# Minibinder contacts on a WbqC-like protein

A loop threonine, lying beneath one of the binder's helices, is the landmark of this site on the WbqC-like family protein from Piscirickettsia salmonis. All structures and outcomes here are model predictions, untested by experiment.

Target: MSKIAIMQPYLFPYLGYFQLINLVDIFVFYDDVKYTKSHWYNRNYISENGERSLFTFPVLRNSTSDLIKDIFYSDKLTFYKNKLKKRLKFNYKNNLNIVYDLIDYDINNFNLADYNINTIINISKSFNFTTLFFRSSELSLTAVGRYERIIEICRYFNCNHYANSIGGKNLYDKNKFYDYGLETEFIDCKIDHRFSIIHEIMVFNTSDLIKRVSCEYEIFK

Starting minibinder, 67 residues: MTLAEEFPNAFALIDPDDDEAIDRLLRLVERHRARDGQPPLNEEERRELRAELIEAVREAKARLARR

Co-folded model of the target and the binder:
Amino acid sequence: MSKIAIMQPYLFPYLGYFQLINLVDIFVFYDDVKYTKSHWYNRNYISENGERSLFTFPVLRNSTSDLIKDIFYSDKLTFYKNKLKKRLKFNYKNNLNIVYDLIDYDINNFNLADYNINTIINISKSFNFTTLFFRSSELSLTAVGRYERIIEICRYFNCNHYANSIGGKNLYDKNKFYDYGLETEFIDCKIDHRFSIIHEIMVFNTSDLIKRVSCEYEIFK
Amino acid sequence: MTLAEEFPNAFALIDPDDDEAIDRLLRLVERHRARDGQPPLNEEERRELRAELIEAVREAKARLARR
């Protein structure tokens, strides 16, 4: 049956994010919820000297009431993009040009959600995913509350099967979704270390990466 | 049920002039056909379906605009 996932627009997210995209028919970027500084919106890991190393694209000052769609990267974004590219050239050997093109996506307005969403879509295009993409901010939602907003989005798209990452399993009571006619499932990515998808693109050949995106996870109900 | 009938609000949000979005929609139809055991589309059938998907998107947008 028709499956939907709803997830915040993270920066070059890890493999499991793309496993979730590939699993569903409809993927909605949840950009009209509050921004939280300690999440993956503007930072992720690459491998340097065999260890996880953080990269960060700084964001402009914001308040706890600001929505993700209203967050902007620093006007020095080009400097941070170039710094990342130098680190990648030093630490990786393959597919640098592909990853450079992804990083160099130009948004002119420095909007964080626009940059993150468009780069996720571009990566998904390179995987030949069939998934349809939308933003929650374009839906004119009226519901308030964690469950009610998810339910309204699912109903908007006529989807009765809600998929999420395993980290979401403890955030929601699945019985509450069931009462509204929604079945749930949770995907758990089978990897030792969480790196940005750009690590995966540079480390694995195309056939291995497709296999990892399509197969290397478990589903929990 | 057609994909346009299954996801009318999704169709209403797609830009009919965005070739990549329309191509993704076409691939979604092909995935559903394969899941249902139907034969793959030939080139002419794909071209015809693509045109039909563009029209379905435009019709869905027109319906939304009337509400």

Binder helix 2 crosses that threonine, the target's Thr130, and reaches its Asp25. Helix 1 lies against the target's Phe134, Tyr156 and Phe157. Each mutant is built on the running best and compared with it, and mutations always refer to the binder.

## The Thr130 loop and the aromatic patch

R24Q replaces a helix 2 arginine that only grazes the target's Ile121, Phe129, Thr130, Thr131 and Phe133. With R24Q installed, the binder is predicted to be far superior, and this mutant becomes the running best. Gln24 hydrogen-bonds to the backbone of Phe129 and Thr131 and rests against Thr130 and Leu132. Its shorter, neutral amide probably suits the exposed backbone, since it can both donate and accept hydrogen bonds.

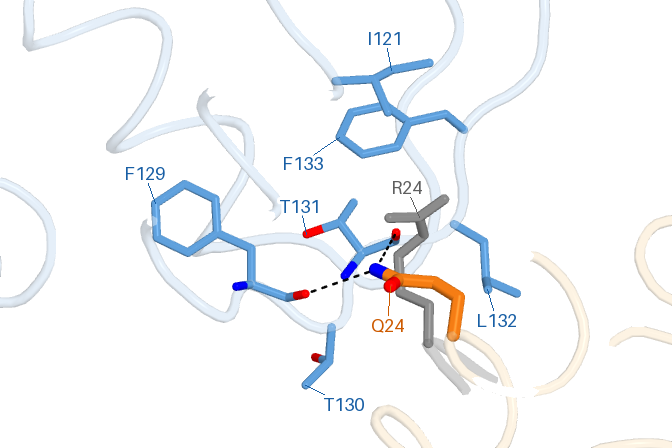
R24Q beside the target's Phe129, Thr130, Thr131 and Leu132, with the old side chain gray, the new one orange and target residues blue. Throughout, dashed lines are the polar contacts of just the one model drawn; the text follows the consensus of the predictions, so the two can differ.

F7T and A10L alter loop residue Phe7, which touches the target's Ser2, Asp25, Ile26 and Cys159, and helix 1 residue Ala10, which meets Phe134 and Phe157. The model estimates that the pair sharply diminishes binding. Leu10 gains the target's Ile26 and Leu132, but Thr7 makes only glancing contact and Gln24 loses its bond to Phe129. Removing the ring may be the cost, though this mutant cannot separate the two mutations.

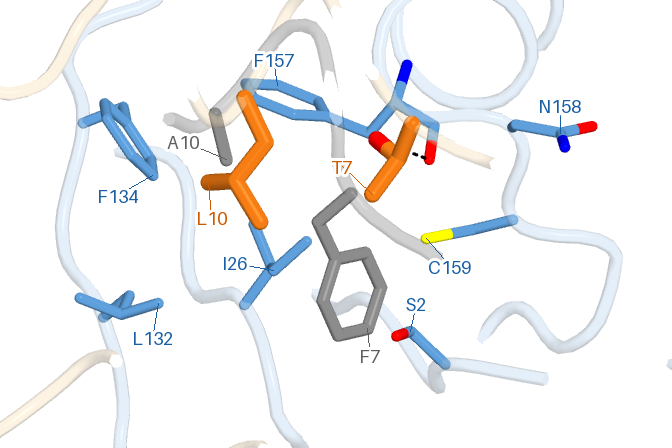
F7T and A10L near the target's Ser2, Ile26, Phe134 and Phe157.

R31T removes a helix 2 arginine that hydrogen-bonds to the target's Asn22 backbone and to Thr130, against which it also lies. The predicted outcome is a large loss of affinity. Thr31 merely brushes Thr130 and is apparently too short to bridge the two residues.

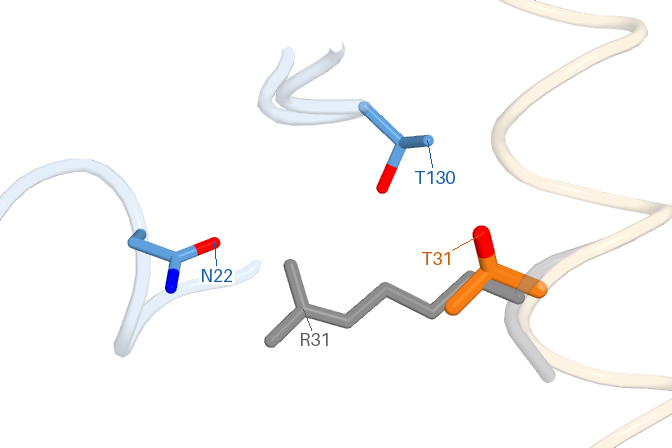
R31T with the target's Asn22 and Thr130.

L25E and R31K change that same arginine and its helix 2 neighbor Leu25, which contacts the target's Leu132. This binder is predicted to be far inferior. The model cannot place it reliably, so its contacts are unknown. A charge beside a leucine and the loss of arginine's branched hydrogen-bonding head are both plausible costs.

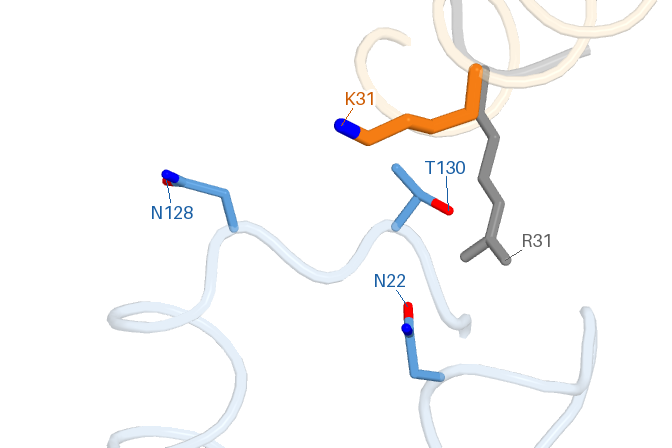
R31K, overlaid on the earlier design's pose, near the target's Asn22, Asn128 and Thr130.

L13F enlarges a helix 1 leucine nestled against the target's Phe134, Tyr156 and Phe157. The model estimates much weaker binding. Phe13 reaches Leu139 but gives up Phe157, and Gln24 again loses its bond to Phe129. The rigid ring may fit poorly enough to shift the binder.

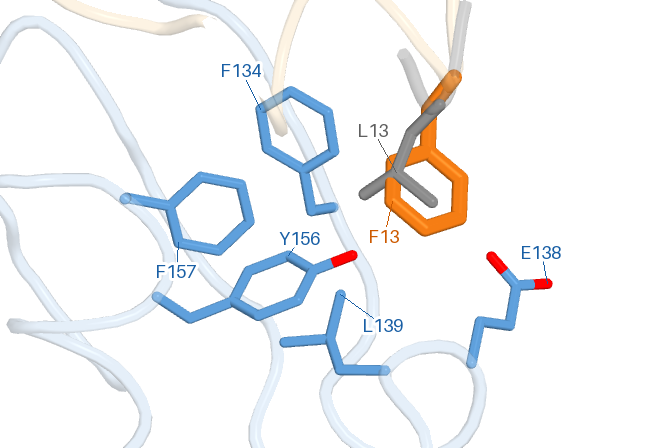
L13F among the target's Phe134, Leu139, Tyr156 and Phe157.

## Polar edges and the Asp25 region

E20Y changes a helix 2 glutamate that forms a salt bridge with the target's Lys125, while R31T again removes the link to Asn22 and Thr130. The predicted outcome is a loss of affinity. Tyr20 leans on Lys125, Thr31 scarcely reaches Thr130, and the binder's Arg27 picks up Asn128 and the Phe129 backbone. These contacts may offset part of the arginine's loss.

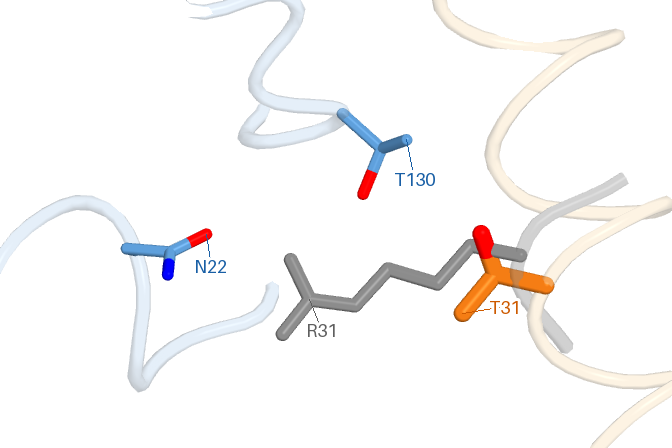
R31T, from the E20Y double mutant, with the target's Asn22 and Thr130.

E5R and E6I fall in the binder's opening loop. Glu5 skims the target's Asn158, while Glu6 hydrogen-bonds to Ser2 and, through its backbone, to Asn158. With both installed, the binder is expected to be far inferior. Arg5 finds no stable partner, and Ile6 keeps only the backbone bond. The lost Ser2 bond or the altered charge could contribute, but the contacts do not settle it.

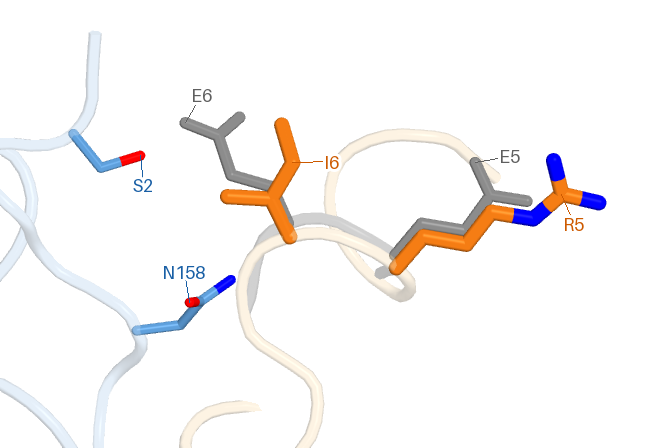
E5R and E6I near the target's Ser2 and Asn158.

E6K changes the same glutamate, and L28W replaces a helix 2 leucine lying on the target's Thr130 and Leu132. The model estimates that the pair boosts binding, and both mutations enter the running best. Lys6 also keeps only the backbone bond, so the Ser2 bond seems dispensable here. Trp28 covers Thr131 and Leu132 and hydrogen-bonds to the Asp25 backbone, while Arg31 gains the Val24 backbone and a salt bridge with Asp25. An indole offers both a broad nonpolar face and a donor, which may suit this mixed surface, but neither mutation is tested alone.

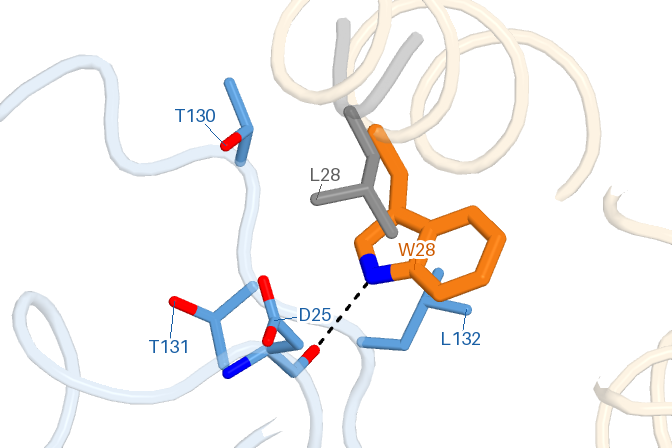
L28W with the target's Asp25, Thr130, Thr131 and Leu132.

R27Y and R31Y replace two helix 2 arginines that lie on the target's Thr130, with Arg31 also bonded to Asn22, Val24, Asp25 and Thr130. The predicted outcome is a steep drop in affinity. Both tyrosines still touch Thr130, but the polar network of position 31 disappears. That is the likely cause, given R31T, though Tyr27 may contribute.

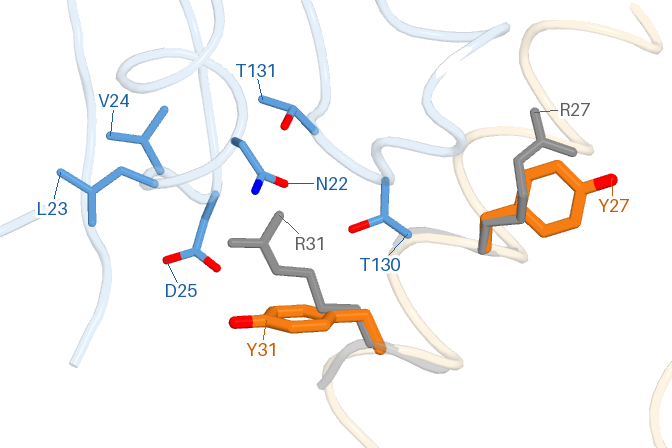
R27Y and R31Y near the target's Asn22, Val24, Asp25 and Thr130.

W28S removes the indole spanning the target's Asp25 backbone, Thr131 and Leu132. This binder is predicted to be far inferior. Ser28 retains only Leu132, and Arg31 loses its bonds to Val24 and Asp25. Tryptophan therefore seems to support its neighbor's contacts as well as making its own.

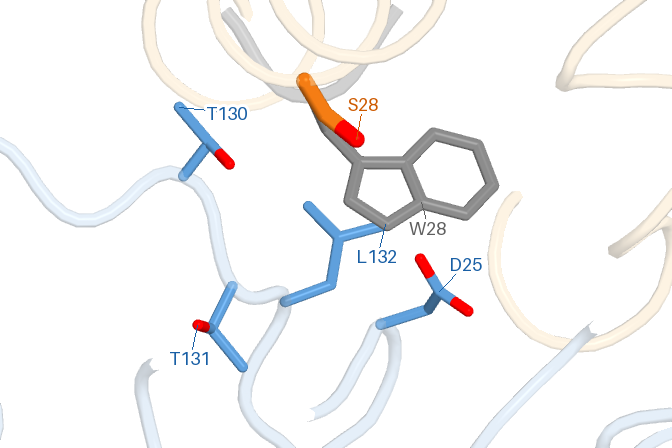
W28S with the target's Asp25, Thr131 and Leu132.

## Lys125 and the binder's periphery

E20D shortens the acid paired with the target's Lys125. The model estimates essentially unchanged binding, and the mutation is not kept. Asp20 hardly reaches the lysine, suggesting that this salt bridge adds little.

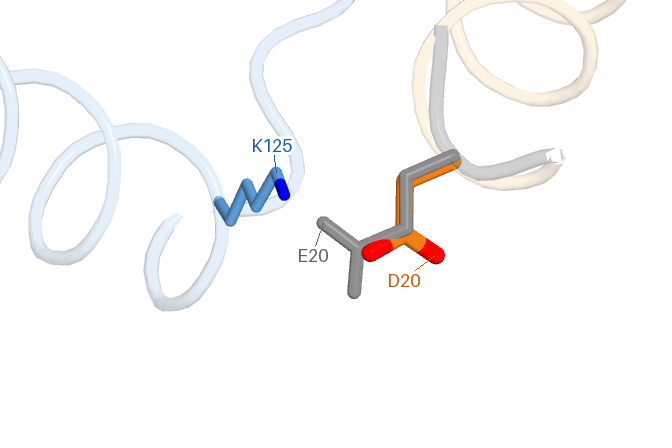
E20D beside the target's Lys125.

E43D shortens a helix 3 glutamate with no lasting target contact. No real change in affinity is predicted, so Glu43 stays. Asp43 likewise has no partner and preserves the charge.

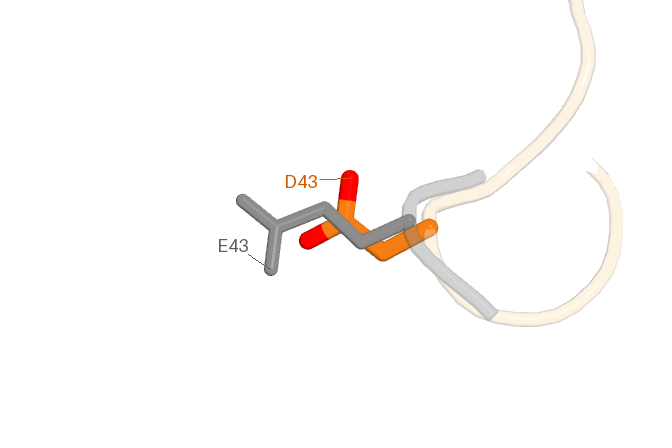
E43D, with no target residue close enough to draw.

F7L replaces the ring that now touches only the target's Ser2, and R35M removes a helix 2 salt bridge with Asp25. With both installed, the binder is expected to be far inferior. Leu7 makes faint contacts, Met35 makes no persistent ones, and Trp28 and Arg31 lose their bonds to the Asp25 and Asn22 backbones, respectively. Either the missing ring or the missing charge could be responsible.

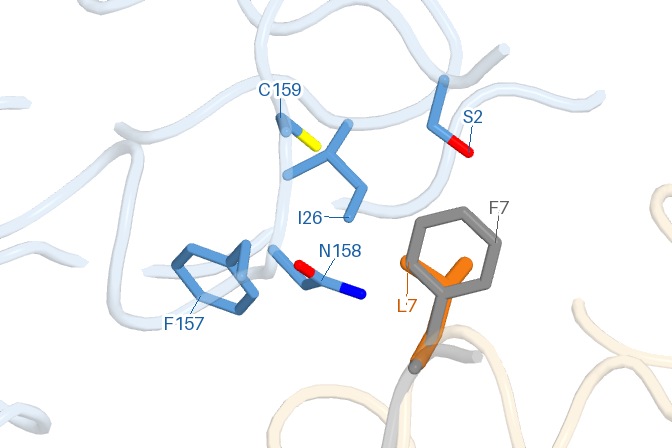
F7L near the target's Ser2, Ile26 and Phe157.

R66A trims a helix 3 arginine that has no steady partner on the target. The model estimates about the same binding, and the running best stands. Ala66 is also clear of the interface, which probably explains the tolerance.

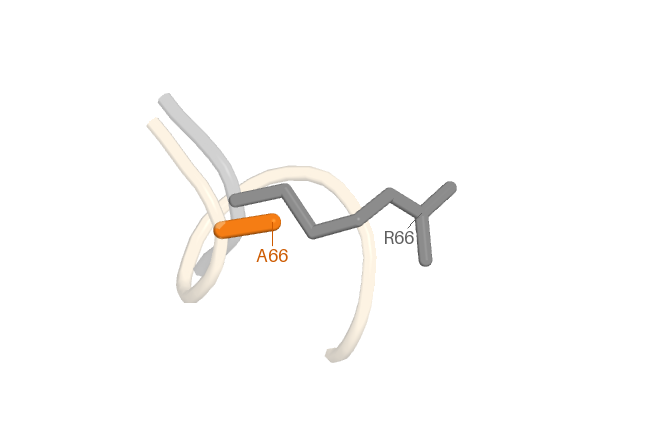
R66A, with no target residue near enough to show.

## Around Tyr156 and Phe157

N9Q lengthens a helix 1 asparagine that rests on the target's Tyr156 and hydrogen-bonds to its backbone. The predicted outcome is a loss of affinity. Gln9 bonds to the tyrosine side chain instead, and Arg31 loses its Asp25 salt bridge. The longer reach may nudge the binder out of position.

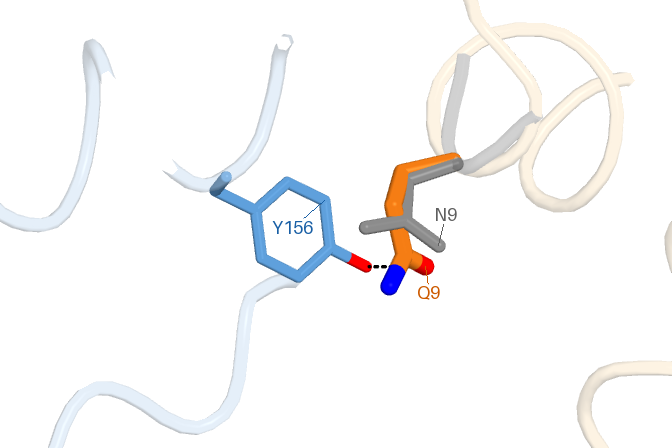
N9Q beside the target's Tyr156.

N9H changes that asparagine again, together with A10L at the alanine facing the target's Phe134 and Phe157. The binder is predicted to be equivalent, and neither mutation is kept. His9 touches Tyr156 without a hydrogen bond, while Leu10 adds Ile26 and Leu132, so the effects may cancel. Leucine's acceptability here points toward F7T as the problem in their earlier pairing.

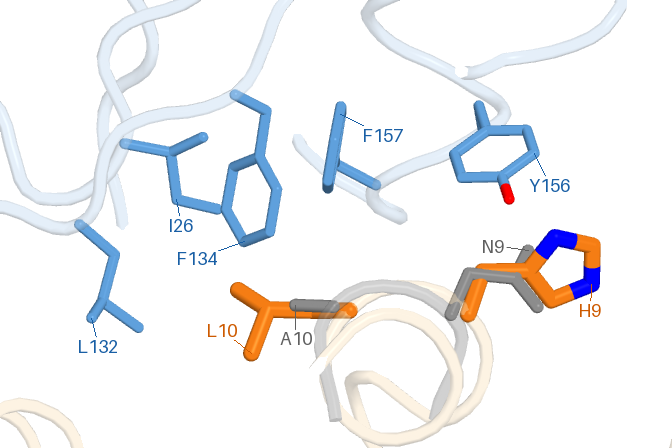
N9H and A10L near the target's Ile26, Leu132, Phe134, Tyr156 and Phe157.

F7H swaps the ring beside the target's Ser2 for a polar one. The model estimates little change in binding, so Phe7 remains. His7 hydrogen-bonds to Ser2 and the Phe157 backbone, which may make up for its smaller nonpolar surface.

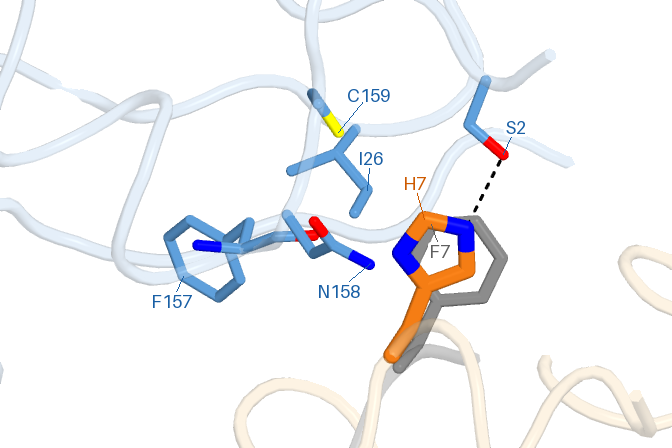
F7H near the target's Ser2, Ile26 and Phe157.

## What the target favors

The best design carries E6K, R24Q and L28W. It is predicted to bind far better than the start, with a confidently modelled interface.

Final sequence: MTLAEKFPNAFALIDPDDDEAIDQLLRWVERHRARDGQPPLNEEERRELRAELIEAVREAKARLARR

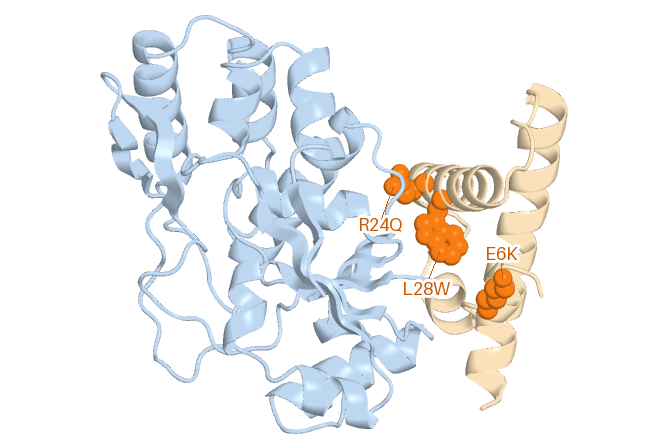
The final complex, with the target pale blue, the binder pale orange and the side chains that differ from the start as orange spheres.

The predictions favor an interface carried by binder positions 24, 28 and 31. Gln24 supplies a neutral amide for the target's backbone from Phe129 to Thr131. Trp28 provides a large ring over Thr131 and Leu132 with a donor for the Asp25 backbone. Arg31 ties Asn22, Val24, Asp25 and Thr130 together, and every mutant that replaces it fares worse. Arg35 also pairs with Asp25, though its contribution is not isolated.

On the aromatic side, the predictions favor Leu13 over phenylalanine, Asn9 over glutamine, and either phenylalanine or histidine at position 7. The Lys125 salt bridge and helix 3 positions 43 and 66 appear forgiving. The main things to avoid are small side chains at 28 and 31, an aromatic ring at 13, and mutations that add a local contact while disturbing helix 2's hydrogen bonds to the target backbone.